The starting design was a 78-residue minibinder that lay against the Topo IIA-type catalytic domain of type 2 DNA topoisomerase 6 subunit A from Natronomonas pharaonis. Its first helix ran along a largely helical face of the target, while its second mostly met the neighbouring loops. All structures and binding effects here were predicted by a model, and experiments might show otherwise.

Target: TEDEIARERLIELASDFYDQFAEGEVPTMEIPTRTKSNIVFDEDKDVWVYGDRTSTRSANSVRGAQKLLKAIYTIEFLADQLEQGRSSTLRELYYLSESWDEERAQFNDQDESNQLVEDLEIVSKVTREDFHMRPEESGA

Starting design: SRRREQDAELLALGRVLRMMGEFIVEHQITLLREMRENGDTPEAVRRALALFRRAARERRERYQRAYPQALAEVRAEQ

The two are predicted to dock like this:
């Protein structure tokens, strides 16, 4: 089912992090490059999506290490959310991160949490709805 | 069920990844300390990375044991 596929994809992503570290490597995550030249039109869905170009986030830099930390904490949050059958908005994820016990993993603002969830969708090839992230209500 | 098994695996991976996150924080602190003391130079980065790789290799068995232990714990809690 879709729920089983989403879980499988998160397991694959988390396992990749685990395997890299368990092998004594500096952990990395490949993220599609968010540039105009890497955007392609998906004719089936009638939307623009990111193409094949990626950039690497690596623990060998301060900024890359922070990105990986935020990804790790978010994956754990999604795992718990899926297991409990709960859902959250992106705003709720941002506010929850303020309670995380590692300041370096906390999101600085909601744009950052939005971007990380988007990164996870692209990397895992699963939509945020499959992670039980629900849309924000429209404001006036 | 399959979903319950997937949840157990994912939760266990999350716990072990958290331990790895703690290690990444230690590396980030080491890198920042090297840059502060020796300048933001390629040499400072190389030293920090060498320390990180050595420590990661020394912890391989700990993480390899940690995953099956975490998985057993999660399954017992289900």
């Amino acid at each position: 089912t879709e729920d089983e596929i989403a879980r499988e994809r998160l397991i694959e992503l988390a396992s990749d992090f685990y395997d890299q570290f368990a092998e004594g490597e500096v952990p990395t995550m490949e993220i599609p490059t968010r540039t105009k030249s890497n955007i392609v039109f998906d004719e089936d869905k009638d939307v623009w999506v990111y193409g094949d170009r990626t950039s690497t986030r690596s623990a060998n830099s301060v900024r890359g290490a922070q990105k990986l930390l935020k990804a790790i904490y978010t994956i754990e949050f999604l795992a718990d959310q899926l297991e409990q059958g709960r859902s959250s908005t992106l705003r709720e994820l941002y506010y929850l991160s303020e309670s995380w016990d590692e300041e370096r993993a906390q999101f600085n603002d909601q744009d950052e949490s939005n971007q990380l969830v988007e990164d996870l969708e692209i990397v895992s090839k699963v939509t945020r709805e499959d992670f039980h992230m629900r849309p924000e209500e429209s404001g006036a | 069920s399959r979903r319950r098994e997937q949840d157990a695996e994912l939760l266990a991976l999350g716990r072990v990844l958290r331990m790895m996150g703690e290690f990444i924080v230690e590396h980030q602190i080491t890198l920042l300390r090297e840059m502060r003391e020796n300048g933001d130079t390629p040499e400072a980065v190389r030293r920090a990375l060498a320390l990180f790789r050595r420590a990661a290799r020394e912890r391989r068995e700990r993480y390899q044991r940690a995953y099956p232990q975490a998985l057993a714990e999660v399954r017992a809690e289900q």

Binder Leu10, Leu13, Leu17, Met20 and Phe23 covered a nonpolar strip including target Ile11, Ala14, Phe17, Tyr18 and Phe21. Alongside, binder Asp7 paired with target Arg7, and binder Arg18 with target Glu76 and Asp101. Each step made substitutions in the working design, the best binder so far, and was compared with it.

Step 1 was p.Glu22Arg/p.Arg60Ala. Glu22 had no stable partner, while Arg60 touched target Glu23 and hydrogen-bonded to the Ala22 backbone. Predicted affinity was about the same, and the starting design stayed. Arg22 formed salt bridges with target Asp101 and Glu102 and a hydrogen bond to Tyr73, while Ala60 simply rested on Ala22. The added and lost polar contacts may have cancelled out.

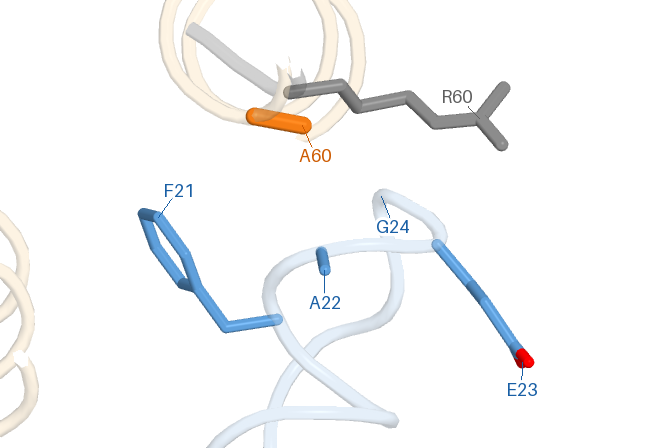
The p.Arg60Ala site, with the old side chain in gray, the new one in orange and target Phe21, Ala22, Glu23 and Gly24 in blue. These views use one predicted model apiece and draw its polar contacts as dashes; the discussion ignores those that don't recur across predictions.

Step 2, p.Arg2Tyr/p.Arg18Trp/p.Leu49Asn, changed residues that respectively grazed target Glu4, bridged Glu76 and Asp101, and touched Asn60. The variant was a poorer predicted binder. Tyr2 lay on target Glu4 and Asn49 bonded to the Asn60 backbone, but Trp18 hardly reached Asp101. Removing a positive charge from this acidic patch was a plausible cause, though not tested alone.

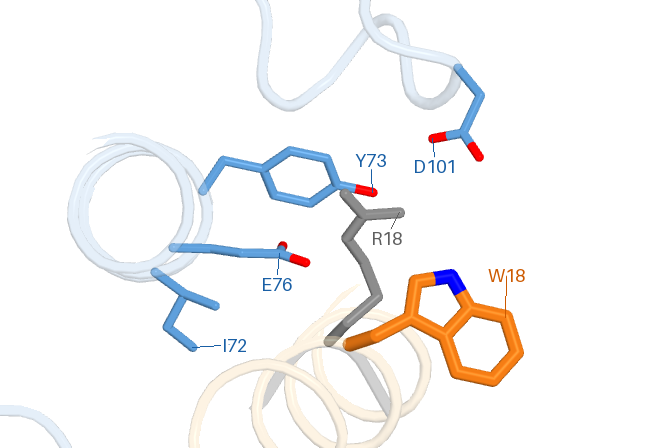
p.Arg18Trp beside target Tyr73, Glu76 and Asp101.

In step 3, p.Gln6Val/p.Leu31Phe replaced a glutamine that hydrogen-bonded to the target Glu4 backbone and touched Arg7 and Ile11, and a leucine lying on Ser61 and Val62. A large predicted loss followed. Val6 kept only target Arg7, and Phe31 only Val62. Valine's short side chain cannot hydrogen-bond, which may have mattered, as may the ring's bulk.

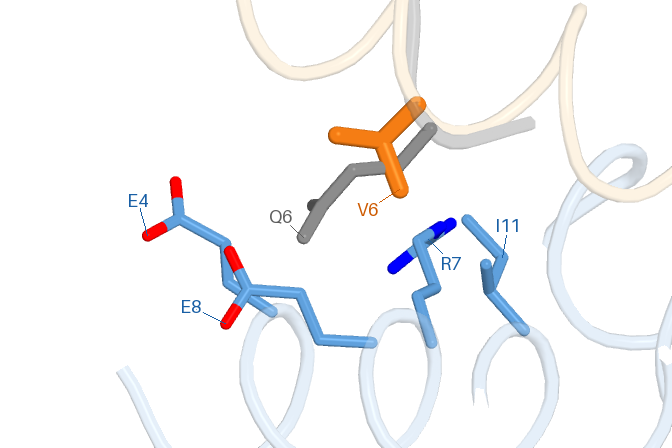
p.Gln6Val with target Glu4, Arg7 and Ile11.

Step 4 made p.Gln28Leu. The glutamine had sat against target Val62 and Ala65, hydrogen-bonding to Arg104 and the Val62 backbone. Predicted affinity was slightly higher, and this became the working design. Leu28 gave up those bonds and nestled against target Val62, Ala65 and Gln66, suggesting that nonpolar packing served this site at least as well.

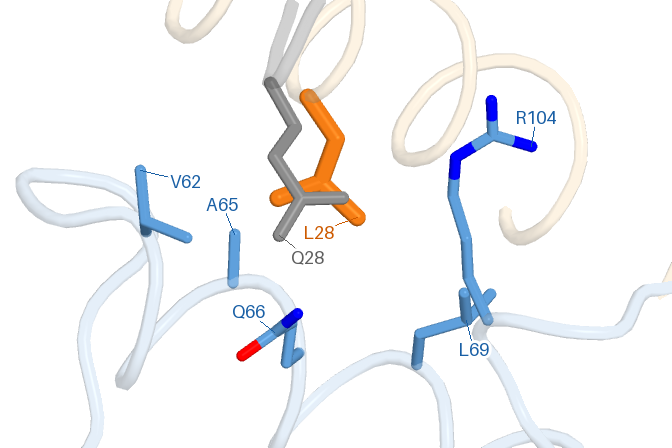
p.Gln28Leu among target Val62, Ala65, Gln66 and Arg104.

Step 5 combined p.Phe23Gly/p.Arg53Leu, at residues resting on target Phe21 and Val26 respectively. The result was a far poorer predicted binder. Leu53 still met target Val26 and added Glu25, but Gly23 held no lasting contact. Loss of the aromatic pairing, perhaps with glycine's tendency to loosen helices, was a likely contributor.

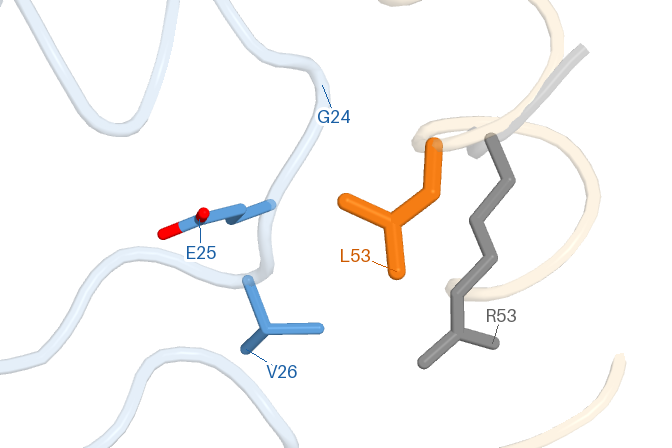
p.Arg53Leu next to target Gly24, Glu25 and Val26.

Step 6 was p.Leu28Tyr/p.Leu31Met/p.Tyr63Trp. The leucines had flanked target Val62, and Tyr63 had touched Phe21 while its backbone bonded to target Tyr18. Predicted affinity hardly moved, and nothing was kept. Tyr28 bonded to the target Ala59 backbone and Trp63 added Ala22, possibly offsetting Met31's lack of a stable contact.

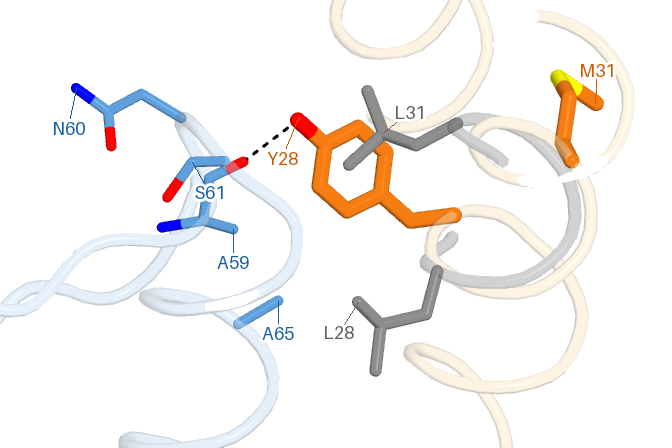
p.Leu28Tyr/p.Leu31Met near target Ala59, Ser61 and Ala65, with the old binder laid onto the new pose.

In step 7, p.Phe23Met alone replaced the ring that lay against target Phe21. Predicted affinity was far lower. The binder could not be placed reliably, so no new contacts could be read. Together with step 5, this suggested that the site needed phenylalanine's flat, rigid shape as well as its nonpolar character.

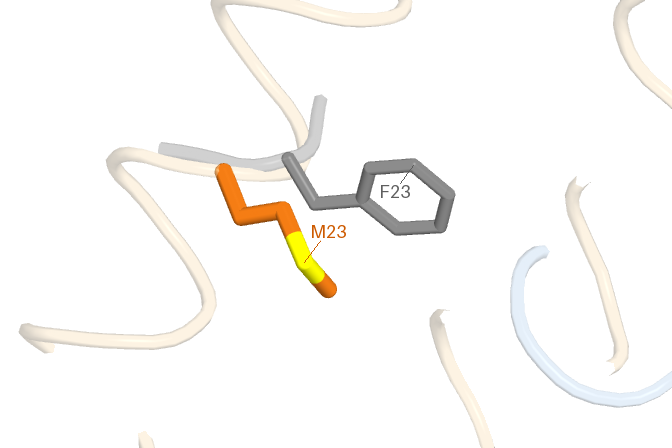
p.Phe23Met with the old binder laid onto the new pose and no target residue near enough to draw.

Step 8, p.Tyr63Phe, removed the hydroxyl from another ring touching target Phe21. Predicted binding was essentially unchanged, so tyrosine stayed. Phe63 retained that contact and the backbone hydrogen bond to target Tyr18, implying that the hydroxyl contributed little.

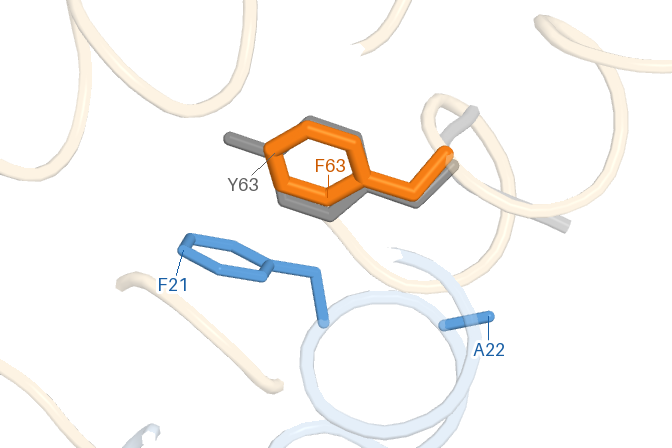
p.Tyr63Phe beside target Phe21 and Ala22.

Step 9 made p.Met20Val/p.Ile24Tyr. Met20 had reached target Phe17, Tyr18 and Phe21, and Ile24 had sat among Phe21, Ala65 and Leu69. The predicted loss was large. Val20 kept only target Phe21, while Tyr24 extended to Ala59 and Leu68 and bonded to the Pro27 backbone. Tyrosine may have crowded the site, or valine may have suited the helix poorly.

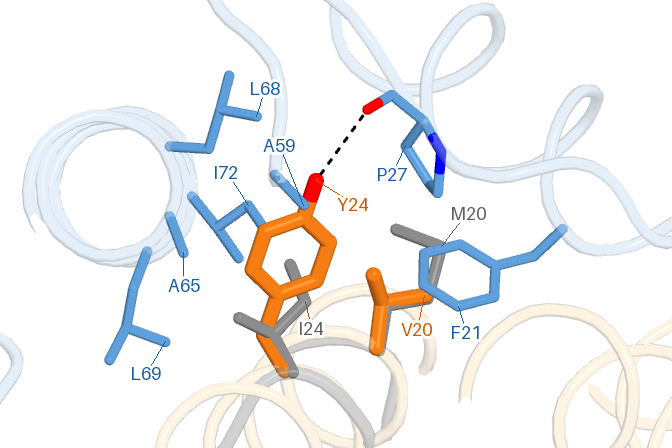
p.Met20Val/p.Ile24Tyr among target Phe21, Pro27, Ala59, Ala65 and Leu68.

Step 10, p.Leu13Tyr/p.Arg18Tyr, changed a leucine on target Ile11 and Ala14 and the arginine bridging Glu76 and Asp101. Predicted affinity came out lower. Tyr13 added target Ser15 and Tyr18, but the binder's new Tyr18 offered only a hydrogen bond to target Asp101. As in step 2, a neutral ring seemed a weak replacement for the charge.

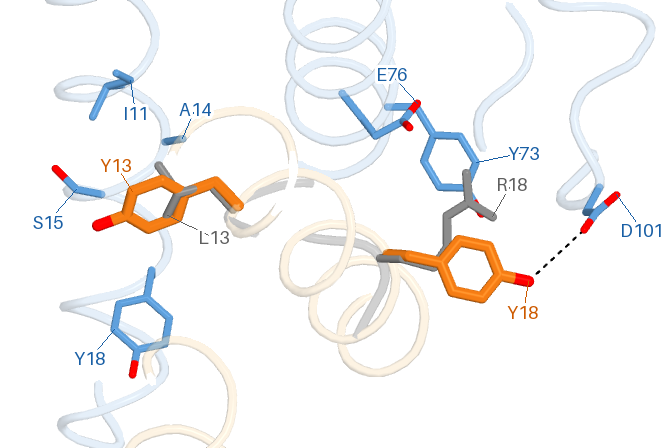
p.Leu13Tyr/p.Arg18Tyr with target Ile11, Ser15, Tyr18, Glu76 and Asp101.

With p.Tyr63Asn, step 11 returned to the tyrosine beside target Phe21 and Tyr18. This gave a poorer predicted binder. Asn63 kept both contacts, so they did not explain the result. A small polar side chain may have covered target Phe21 less well; elsewhere, binder Ile24 lost touch with that ring.

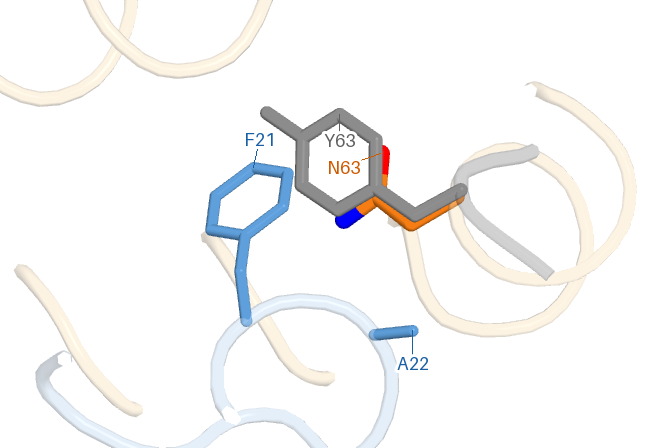
p.Tyr63Asn next to target Phe21 and Ala22.

Step 12 was p.Glu22Arg/p.Ile24Leu/p.Leu32Glu. Glu22 had lacked a steady partner, Ile24 had touched target Phe21, Ala65 and Leu69, and Leu32 had met Val62. Predicted affinity was higher, and all three entered the working design. Arg22 paired with target Asp101, Leu24 settled on Leu68 and Leu69, and Glu32 kept Val62 while bridging to Arg104. Matching charges probably helped, though their share could not be separated from the repacking.

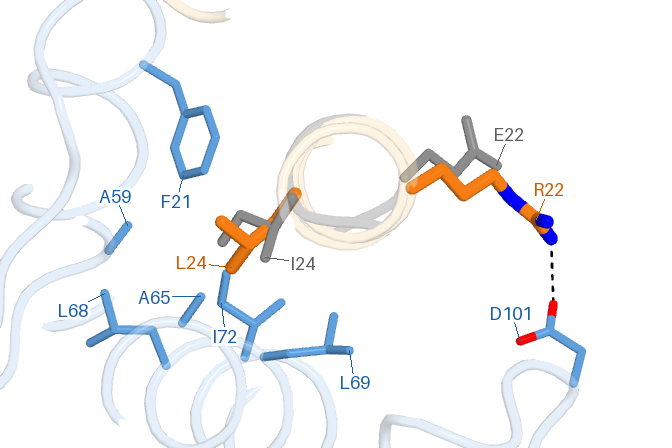
p.Glu22Arg/p.Ile24Leu with target Phe21, Leu68, Leu69 and Asp101.

In step 13, p.Arg22Tyr/p.Leu31Ser/p.Glu32Arg replaced the partners of target Asp101 and Arg104, along with the leucine on Ser61 and Val62. It brought a predicted loss. Tyr22 hydrogen-bonded to target Asp101, Ser31 only brushed Val62, and Arg32 bonded to Gln66 but sat near Arg104. Trading salt bridges for repulsion between arginines was a likely cost.

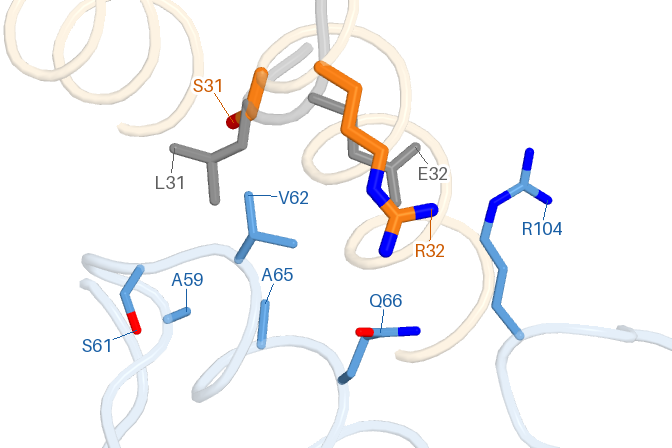
p.Leu31Ser/p.Glu32Arg near target Ser61, Val62, Gln66 and Arg104.

Step 14 made p.Leu28Ile, where leucine touched target Val62, Ala65, Gln66 and Arg104. Predicted affinity held level, and leucine remained. Ile28 kept all but target Val62, so the site appeared to accept either branching pattern.

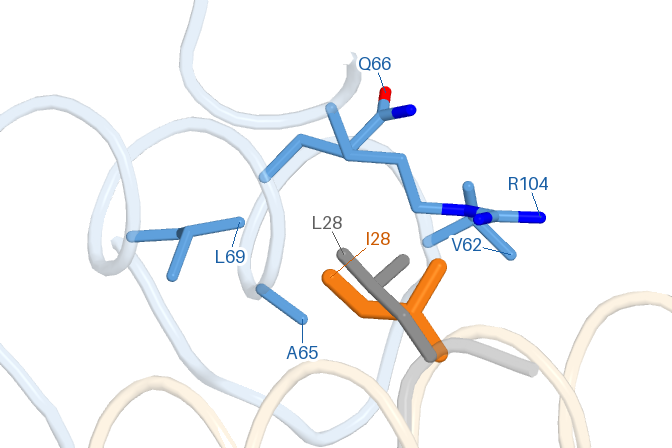
p.Leu28Ile among target Val62, Ala65, Gln66 and Arg104.

Step 15 combined p.Leu31Tyr/p.Gln64Arg. Leu31 had covered target Ser61 and Val62, and Gln64 had hydrogen-bonded with target Tyr18 and Ala22. Lower predicted affinity resulted. Arg64 preserved those bonds and added a salt bridge to target Glu23, while Tyr31 lost Ser61. As in step 3, a ring at binder position 31 may have fitted badly, though neither step isolated it.

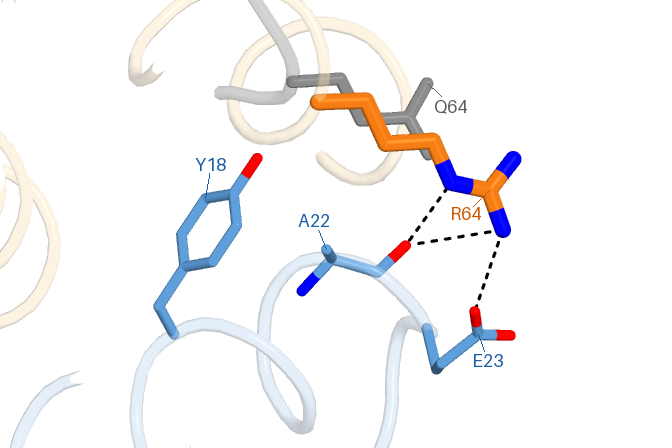
p.Gln64Arg beside target Tyr18, Ala22 and Glu23.

Step 16, p.Tyr63Met, changed a residue whose backbone bonded to target Tyr18. There was no clear predicted gain or loss, and tyrosine was retained. Met63 kept the bond and also leaned on that ring. A sizeable, mostly nonpolar side chain seemed sufficient here, aromatic or not.

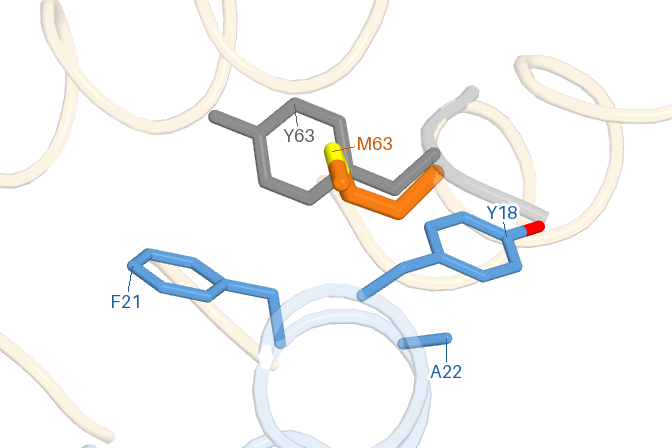
p.Tyr63Met with target Tyr18, Phe21 and Ala22.

Step 17 made p.Leu11Arg/p.Leu28Ile, at the leucines against target Glu83 and the patch around Ala65. The variant was a comparable predicted binder and was not adopted. Ile28 sat as in step 14, and Arg11 formed a salt bridge with target Glu83. That pair apparently added little, perhaps because water competed for both charges.

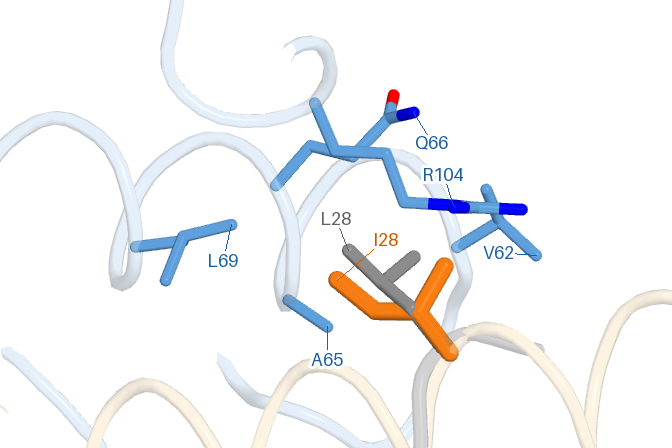
p.Leu28Ile facing target Val62, Ala65, Gln66 and Arg104.

In step 18, p.Val25His/p.Arg60Trp replaced a valine on target Leu69 and Glu102 and an arginine paired with Glu23. The outcome was a predicted loss. His25 hydrogen-bonded to target Glu102 and Arg104, and Trp60 to the Ala22 backbone. Since Arg60 had been replaced without net cost in step 1, the bulk of either newcomer may have mattered more than the missing charge.

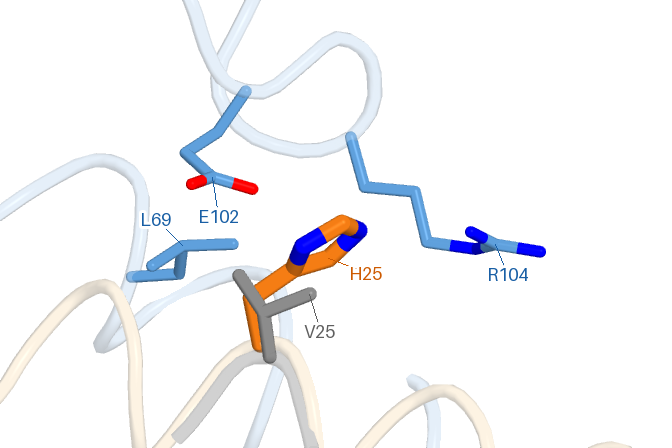
p.Val25His beside target Leu69, Glu102 and Arg104.

Step 19 was p.Met20Ala/p.Leu28Ile. Met20 had lain on target Tyr18 and Phe21, and Leu28 on Val62, Ala65, Gln66 and Arg104. A slight predicted gain made this the working design. Ala20 touched only target Phe21, Ile28 released Val62, and binder Leu13 reached target Ser15 and Tyr18. Because p.Leu28Ile alone had been neutral, alanine probably made the difference, perhaps by favoring the helix or letting it sit closer.

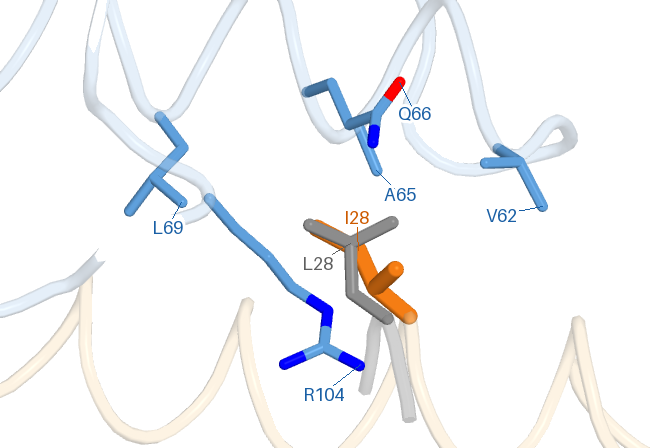
p.Leu28Ile with target Val62, Ala65, Gln66, Leu69 and Arg104.

The best design overall carried p.Met20Ala/p.Glu22Arg/p.Ile24Leu/p.Gln28Ile/p.Leu32Glu. It was a far better predicted binder than the start, with a confidently modelled interface. Binder Glu32 still paired with target Arg104, although binder Arg22 showed no steady contact in this structure.

Final design: SRRREQDAELLALGRVLRMAGRFLVEHIITLEREMRENGDTPEAVRRALALFRRAARERRERYQRAYPQALAEVRAEQ

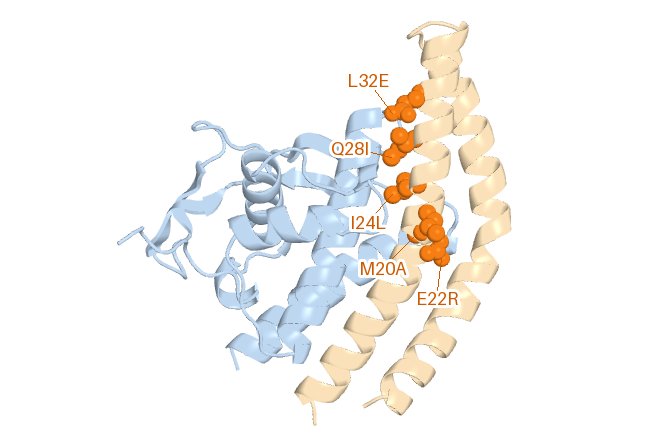
The whole final complex, with the target in pale blue, the binder in pale orange and side chains that differ from the start as orange spheres.

Against this target, the predictions favored a nonpolar helical face edged with complementary charges. Binder Leu10, Leu13 and Leu17 covered the target's nonpolar strip, and the clearest preference was for binder Phe23 against target Phe21. The favored binder also had a small residue at position 20, leucine at 24, leucine or isoleucine at 28, and a sizeable, mostly nonpolar side chain at 63. On evidence from combined substitutions, it kept Gln6 for the target Glu4 backbone, Arg18 for target Glu76 and Asp101, and Glu32 for target Arg104, with Arg22 possibly helping.

The predictions disfavored methionine at binder position 23 and asparagine at 63. Less certainly, since each came with other substitutions, they disfavored glycine at 23, valine at 6, a positive charge at 32, and rings at 18, 24, 25 or 31. Added hydrogen bonds and salt bridges did not reliably raise predicted affinity, and the fit of each side chain appeared to matter at least as much.